Nanobody variants against a Nocardia cyriacigeorgica phosphohydrolase

The target was a phosphohydrolase from Nocardia cyriacigeorgica, possibly a single domain of it. Its site was largely helical, with many charged side chains and several hydrophobic ones.

Target sequence: MAIRIASHYEVRDTEVVIAGLLHDSVEDHPTALAGARSGSPTSAALAALTERFGSRVADIVASVTNPAPDPARDRHEQYREHVITELERAPWARVVKLSDFTDNGVGILYATGPVLHKLATKYRPLTDVYRDLVLRADTPLAEHVKVHILEQLDLADQRFDAILAPR

Starting nanobody: EVQLVESGGGLVQAGGSLRLSCAASGFSISDDSSYWYRQAPGKEREWVAAIASDDVILYADSVKGRFTISRDNSKNTVYLQMNSLKPEDTAVYYCNVYGRRGYYGYVRYWGQGTQVTVSS

Predicted starting complex, target first:
């Protein structure tokens, strides 16, 4: 994840690399991050990140943190809405999320069992969203990096389509 | 009815040129991203060129400097000018248009493809 940002995407911005390392920390470990802070676990965890790493790191992590799902609505639709809404306005969060998505898409071959179909179902509709996001002029990546990402998204599509193909 | 129709493919000698056209009907391409893909026999389909809705252009390394993508919104058409063609460029070329419709609606359309054959 963060290796892809620093190495493959050639991002030298330390705060972006740090945000990549921490990208799921609020979602996965909110109570541990929050410590004794009051408020919701998510809000307290983000405050802890702000205190330790600064507001820019915390803002990037917040932009890539999934909201609690509304059980009355379709879960995959809510996830797509979050991705589109947050990443259109946050170019550096877009970079972090592109790296995360590529790991899940290209690396899906290393997942096993019933999880494969679930992940492919969740992610297959997003490859075109990420193609649109990569192409945006304000996506702060070099041209050859954007070319590489488009090639990786094509590979991810092939892998998702193979998993989702009827047997 | 929505359609993308590619044309301009054919047989050409190495070093030659072709211009592919992708005419859209049933929708406007002016706010969409447009792509050219190709698929050679026995290989995976690969993207070749992209032109975003805001006119950002990217090329695959294998065609950069030889191919030019463009869009004419008044004709609702995307073009691929292919110069200095090589036998390795032999493939079926597909037009693809992707765009946002409504708040979270996305559409993606594919053409049927046009054959390009480059002889040595």

All structures and binding effects were computed predictions, with no experimental measurement behind them. Numbering ran sequentially along each chain, without an antibody scheme. Every change was made in the nanobody, and each mutant was built on and compared with the reference, the best design so far.

The first mutant combined p.Tyr59Ser in CDR2 with p.Tyr104Asn in CDR3. Tyr59 only grazed target Val147, while Tyr104 packed against target Glu81 and Ile84 and hydrogen-bonded to Thr85. It ranked lower than the reference, and no reliable pose emerged. Losing the ring at 104 may have cost packing, though the two changes were not separated.

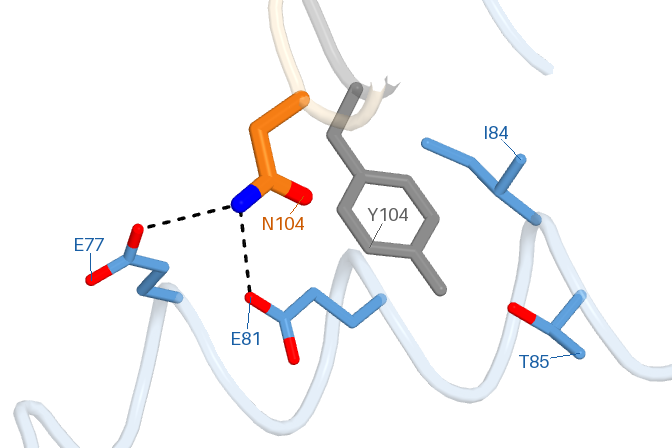
The p.Tyr104Asn change near target Glu81, Ile84 and Thr85, with the old side chain gray, the new one orange and target residues blue. Throughout, dashed lines are the polar contacts of just the one model drawn; the description keeps to bonds found in a majority of the models.

Next came p.Ser33Phe and p.Tyr35Glu in CDR1, with p.Tyr106Ile in CDR3. Ser33 lay at the edge of target Asp132 and Leu135, Tyr35 rested on Arg131 and Leu135, and Tyr106 on Ile84 and Val129. The predicted effect was negative, and the placement was uncertain. Two packing rings had gone, and a carboxylate probably suited Leu135 poorly.

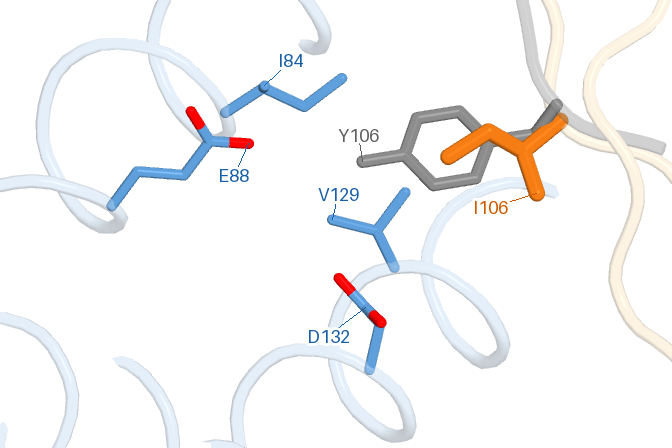
The p.Tyr106Ile change, overlaid on the earlier pose, near target Ile84, Val129 and Asp132.

In CDR2, p.Ala50Ser was paired with p.Ile57Val. Ala50 packed on target Leu135, and Ile57 brushed Glu143. This mutant scored below the reference and had no dependable pose. A hydroxyl may have been unwelcome beside the leucine, but the contacts did not settle the cause.

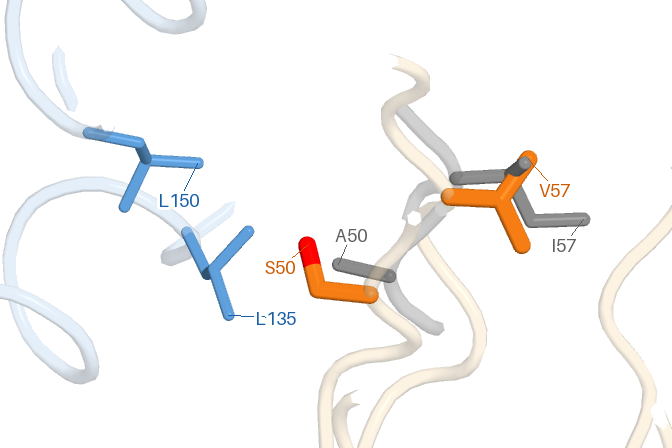
The p.Ala50Ser and p.Ile57Val changes with target Leu135 and Leu150.

Another mutant carried p.Ala52Leu and p.Leu58Phe in CDR2 and p.Arg100Gln in CDR3. Ala52 and Leu58 both touched target Leu135, Leu58 also reached Glu143 and Lys146, and Arg100 formed a salt bridge with Glu88. It ranked lower, without a trustworthy pose. Crowding around Leu135 and loss of the charge pair were both plausible causes.

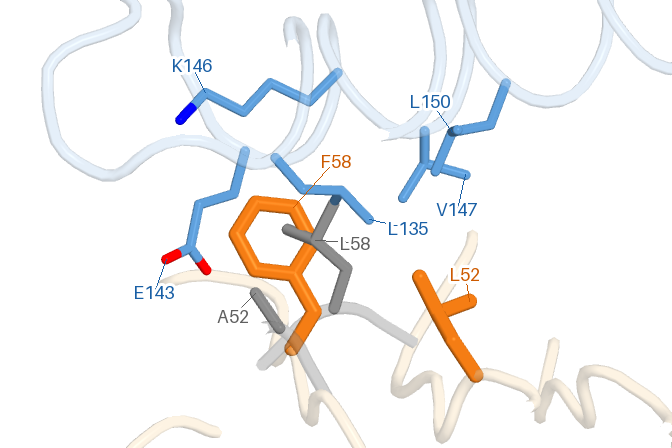
The p.Leu58Phe and p.Ala52Leu changes near target Leu135, Glu143 and Lys146.

On its own, p.Ala52Ser added a hydroxyl to the alanine lying on target Leu135. The predicted effect was positive, and this mutant became the reference. Ser52 kept the packing and hydrogen-bonded to the Leu135 backbone. Nearby, binder Asp54, Val56 and Leu58 gained packing on target Ala137, Leu135 and Leu150, respectively, although binder Tyr104 lost Ile84. Serine was probably small enough to fit while anchoring CDR2 to the target's main chain.

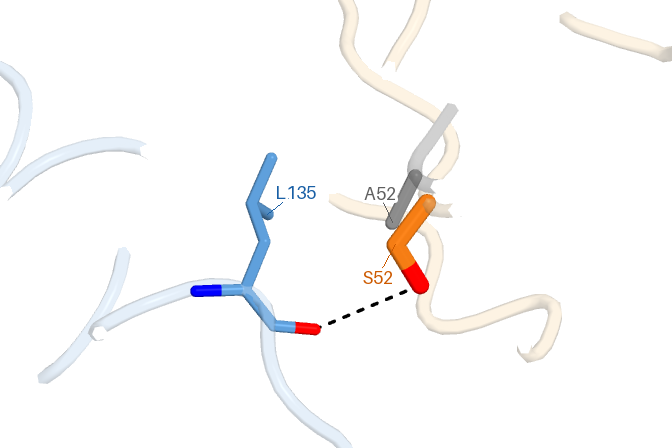
The p.Ala52Ser change beside target Leu135.

The change p.Tyr59Thr replaced the ring that skimmed target Val147. The mutant ranked level with the reference, which was retained. Thr59 made similarly faint contact, suggesting that the ring mattered little. The Ser52 hydrogen bond also disappeared without an evident penalty, so that bond alone might not have explained the serine's advantage.

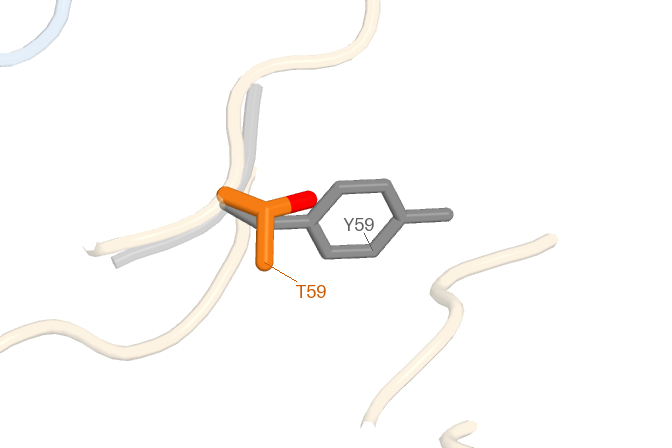
The p.Tyr59Thr change, with no target residue close enough to draw.

Then p.Ser33Trp was combined with p.Tyr59Val. In the reference, Ser33 hydrogen-bonded to target Asp132, and Tyr59 remained marginal to Val147. The predicted effect was strongly negative, with no credible pose. Since the similarly shaped threonine had been tolerated at 59, the likelier cause was a bulky indole replacing the small serine.

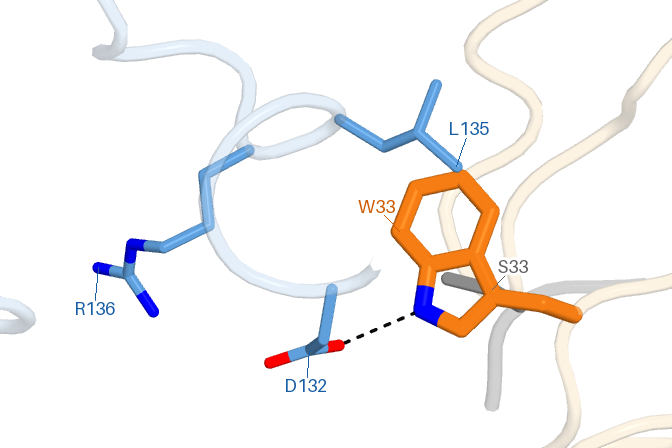
The p.Ser33Trp change near target Asp132, Leu135 and Arg136.

One mutant joined p.Ser52Tyr to p.Arg108Lys in CDR3. Ser52 packed and hydrogen-bonded at target Leu135, while Arg108 formed a salt bridge with Asp128, close to the like-charged Arg131. It scored far below the reference and could not be placed reliably. Lysine preserved the charge, so crowding by tyrosine seemed more likely, although arginine's shape could also have mattered.

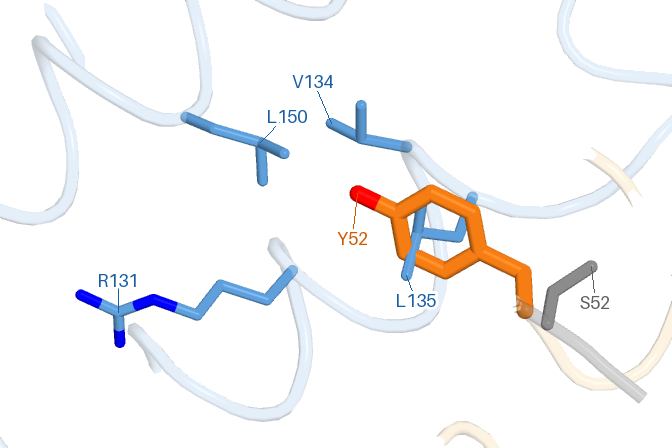
The p.Ser52Tyr change, overlaid on the earlier pose, near target Arg131, Val134 and Leu135.

Within CDR3, p.Tyr103Arg accompanied p.Tyr104Phe. Tyr103 had no stable target contact, and Tyr104 packed on target Glu81. The pair ranked higher and was carried forward. Arg103 just reached target Ile84, while Phe104 packed on both Glu81 and Ile84 and made a backbone hydrogen bond to Arg80. The ring may have seated better without its hydroxyl, and arginine may have suited the acidic surroundings, but neither change was tested alone.

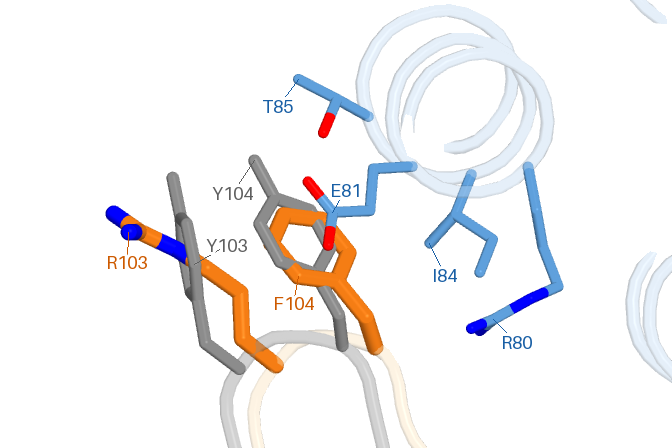
The p.Tyr104Phe and p.Tyr103Arg changes near target Arg80, Glu81 and Ile84.

The following mutant contained p.Ile57Thr, p.Phe104Lys and p.Arg108Tyr. Ile57 grazed target Glu143, Phe104 engaged Arg80, Glu81 and Ile84, and Arg108 paired with Asp128. It ranked much lower. Thr57 made no lasting contact, Lys104 kept Glu81 but approached the positive target Arg73, and Tyr108 touched Asp128 without a salt bridge. Binder Ser33 gained a hydrogen bond to target Asp132, but CDR2 lost its hydrogen bonds to the target backbone, and binder Asp61 neared target Glu151. Poorer charge matching and lost packing probably both contributed.

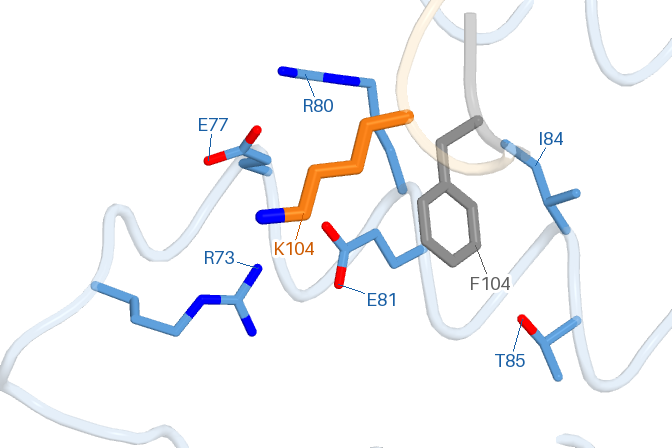
The p.Phe104Lys change near target Arg73, Glu81 and Ile84.

With p.Asp54Glu, a longer acid replaced the CDR2 residue that packed on target Ala137 and hydrogen-bonded to its backbone. The predicted effect was neutral, and the reference stood. Glu54 made the same contacts, suggesting that this loop accommodated either length.

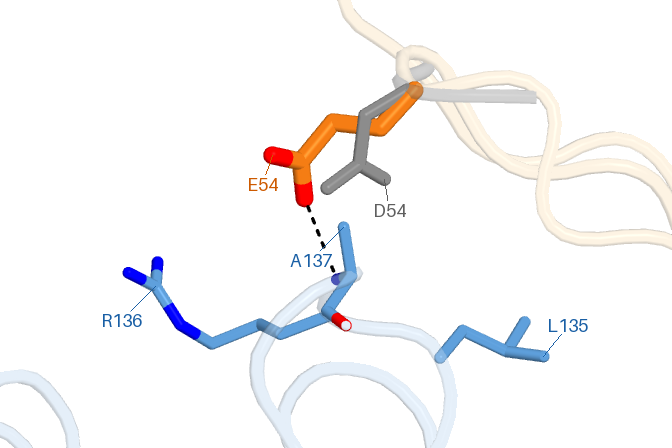
The p.Asp54Glu change beside target Arg136 and Ala137.

The single change p.Leu58Thr altered a side chain now nestled among target Leu135, Glu143, Lys146, Val147 and Leu150. The mutant scored well below the reference, and its pose was unreliable. A shorter, more polar residue probably left this largely hydrophobic patch underfilled.

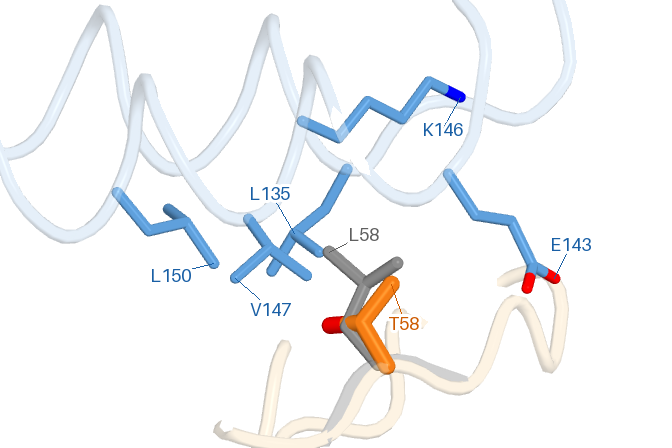
The p.Leu58Thr change, overlaid on the earlier pose, among target Leu135, Val147 and Leu150.

At the salt bridge to target Glu88, p.Arg100Lys exchanged one base for another. It scored about the same as the reference and was not adopted. Lys100 preserved the bridge, so the charge seemed more important than the group carrying it.

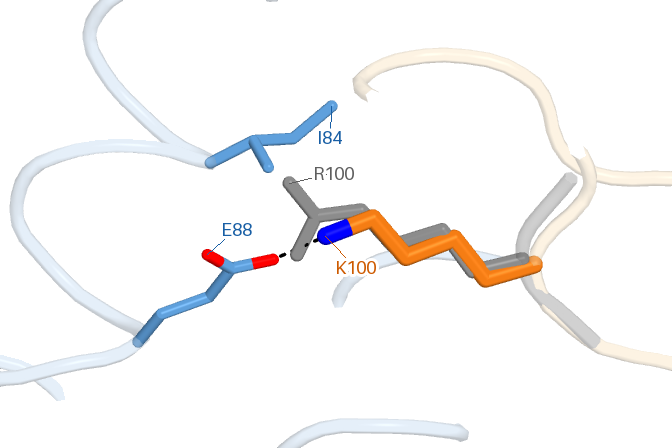
The p.Arg100Lys change near target Ile84 and Glu88.

The change p.Leu58Trp enlarged the residue lying among target Leu135, Glu143, Lys146, Val147 and Leu150. Its predicted effect was sharply negative, and no convincing pose was found. Together with the threonine result, this suggested a space that needed leucine's size and shape, with hydrophobicity alone being insufficient.

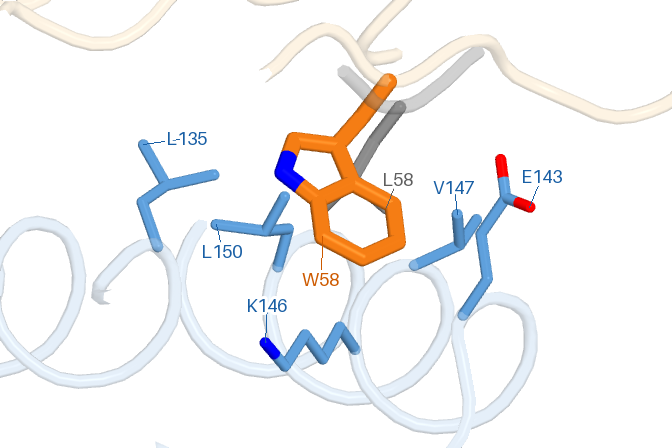
The p.Leu58Trp change among target Leu135, Lys146 and Leu150.

A further mutant brought p.Asp54Glu together with p.Tyr98Ile and p.Gly105Thr in CDR3. Asp54 held target Ala137, Tyr98 packed on Asp128 and Arg131, and Gly105 had no consistent contact. It scored above the reference and replaced it, with all three changes kept. Glu54 retained its hold, Ile98 packed on Asp128, and Thr105 stayed clear of the target. Because Glu54 alone had been neutral, the CDR3 changes probably mattered, perhaps because β-branched residues restrained the loop. The contacts did not explain the gain.

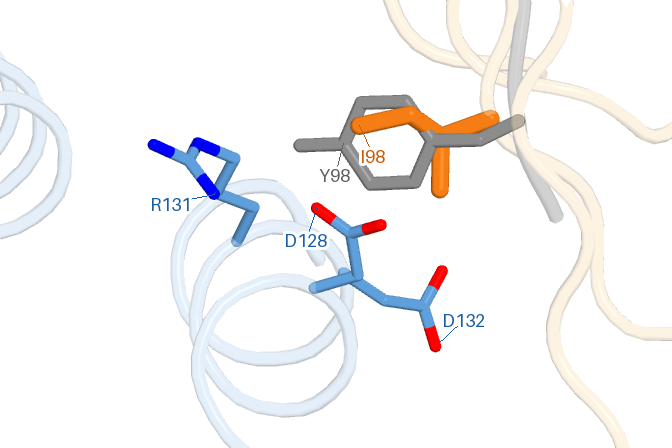
The p.Tyr98Ile change near target Asp128, Arg131 and Asp132.

On this background, p.Ser52Tyr was paired with p.Arg108Asn. Ser52 still bonded to the backbone of target Leu135, and Arg108 still bridged to Asp128. The mutant ranked far lower and lacked a reliable pose. Crowding at 52 and the missing charge at 108 could each have been responsible.

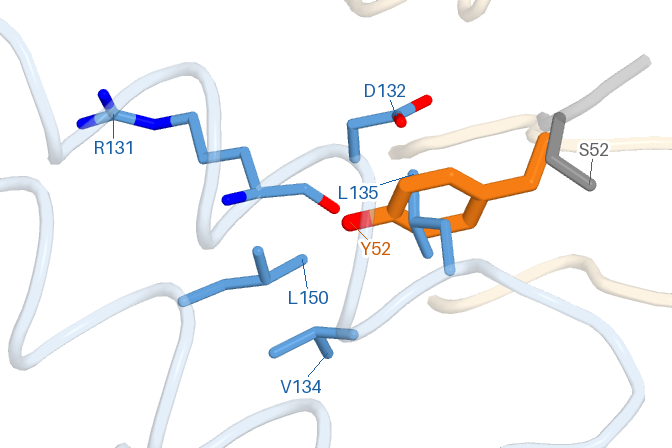
The p.Ser52Tyr change, overlaid on the earlier pose, near target Arg131, Asp132 and Leu135.

The combination of p.Ile98Leu and p.Arg108Asn replaced two residues that met target Asp128, through packing and a salt bridge, respectively. The predicted effect was strongly negative. The nanobody shifted, placing Leu98 on target Leu135 and Asn108 faintly against Glu143. Binder Glu44, Lys64 and Tyr106 lost their contacts with target Gln158, Glu143 and Ile84, respectively. The Asp128 bridge may have helped fix the orientation, although altered branching at 98 could also have contributed.

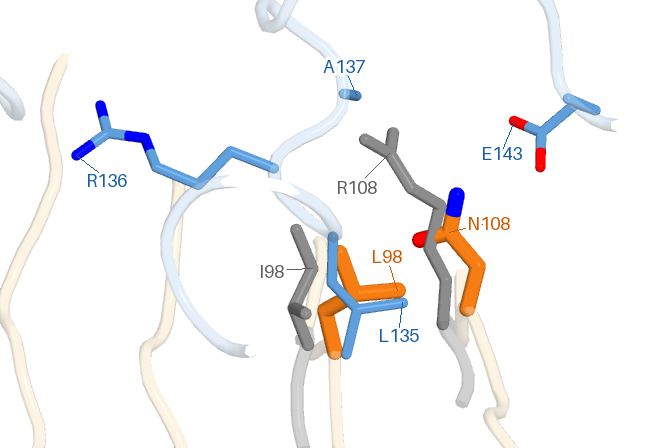
The p.Ile98Leu and p.Arg108Asn changes near target Leu135 and Glu143, with the old binder overlaid on the new pose.

The best design carried p.Ala52Ser, p.Asp54Glu, p.Tyr98Ile, p.Tyr103Arg, p.Tyr104Phe and p.Gly105Thr. It ranked far higher than the starting nanobody, and its interface was predicted with confidence.

Final nanobody: EVQLVESGGGLVQAGGSLRLSCAASGFSISDDSSYWYRQAPGKEREWVAAISSEDVILYADSVKGRFTISRDNSKNTVYLQMNSLKPEDTAVYYCNVIGRRGRFTYVRYWGQGTQVTVSS

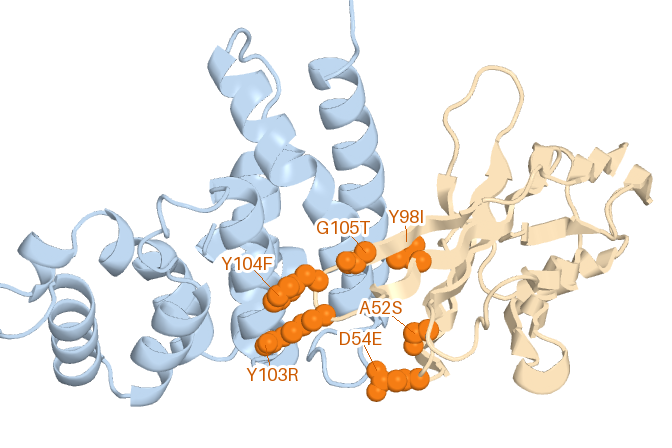
The final complex, with the target pale blue, the binder pale orange and side chains differing from the start shown as orange spheres.

Overall, the predictions favored closely fitted packing around target Leu135, Val147 and Leu150, supplied by binder Tyr35, Trp47, Val56 and especially Leu58. They favored a small serine at 52 and accepted either acid at 54, both facing the target's backbone. In CDR3, the preferred design placed Phe104 and Tyr106 on target Ile84, Ile98 on Asp128, and positive side chains at 100 and 108 opposite Glu88 and Asp128, with lysine also acceptable at 100. The untested framework residues Tyr37, Glu44 and Lys64 met target Asp154, Gln158 and Glu143, respectively. The clearest thing to avoid was a much smaller or larger residue at 58. On evidence from combined changes only, the predictions also disfavored bulk at 33 or 52, loss of the ring at 104 and replacement of Arg108.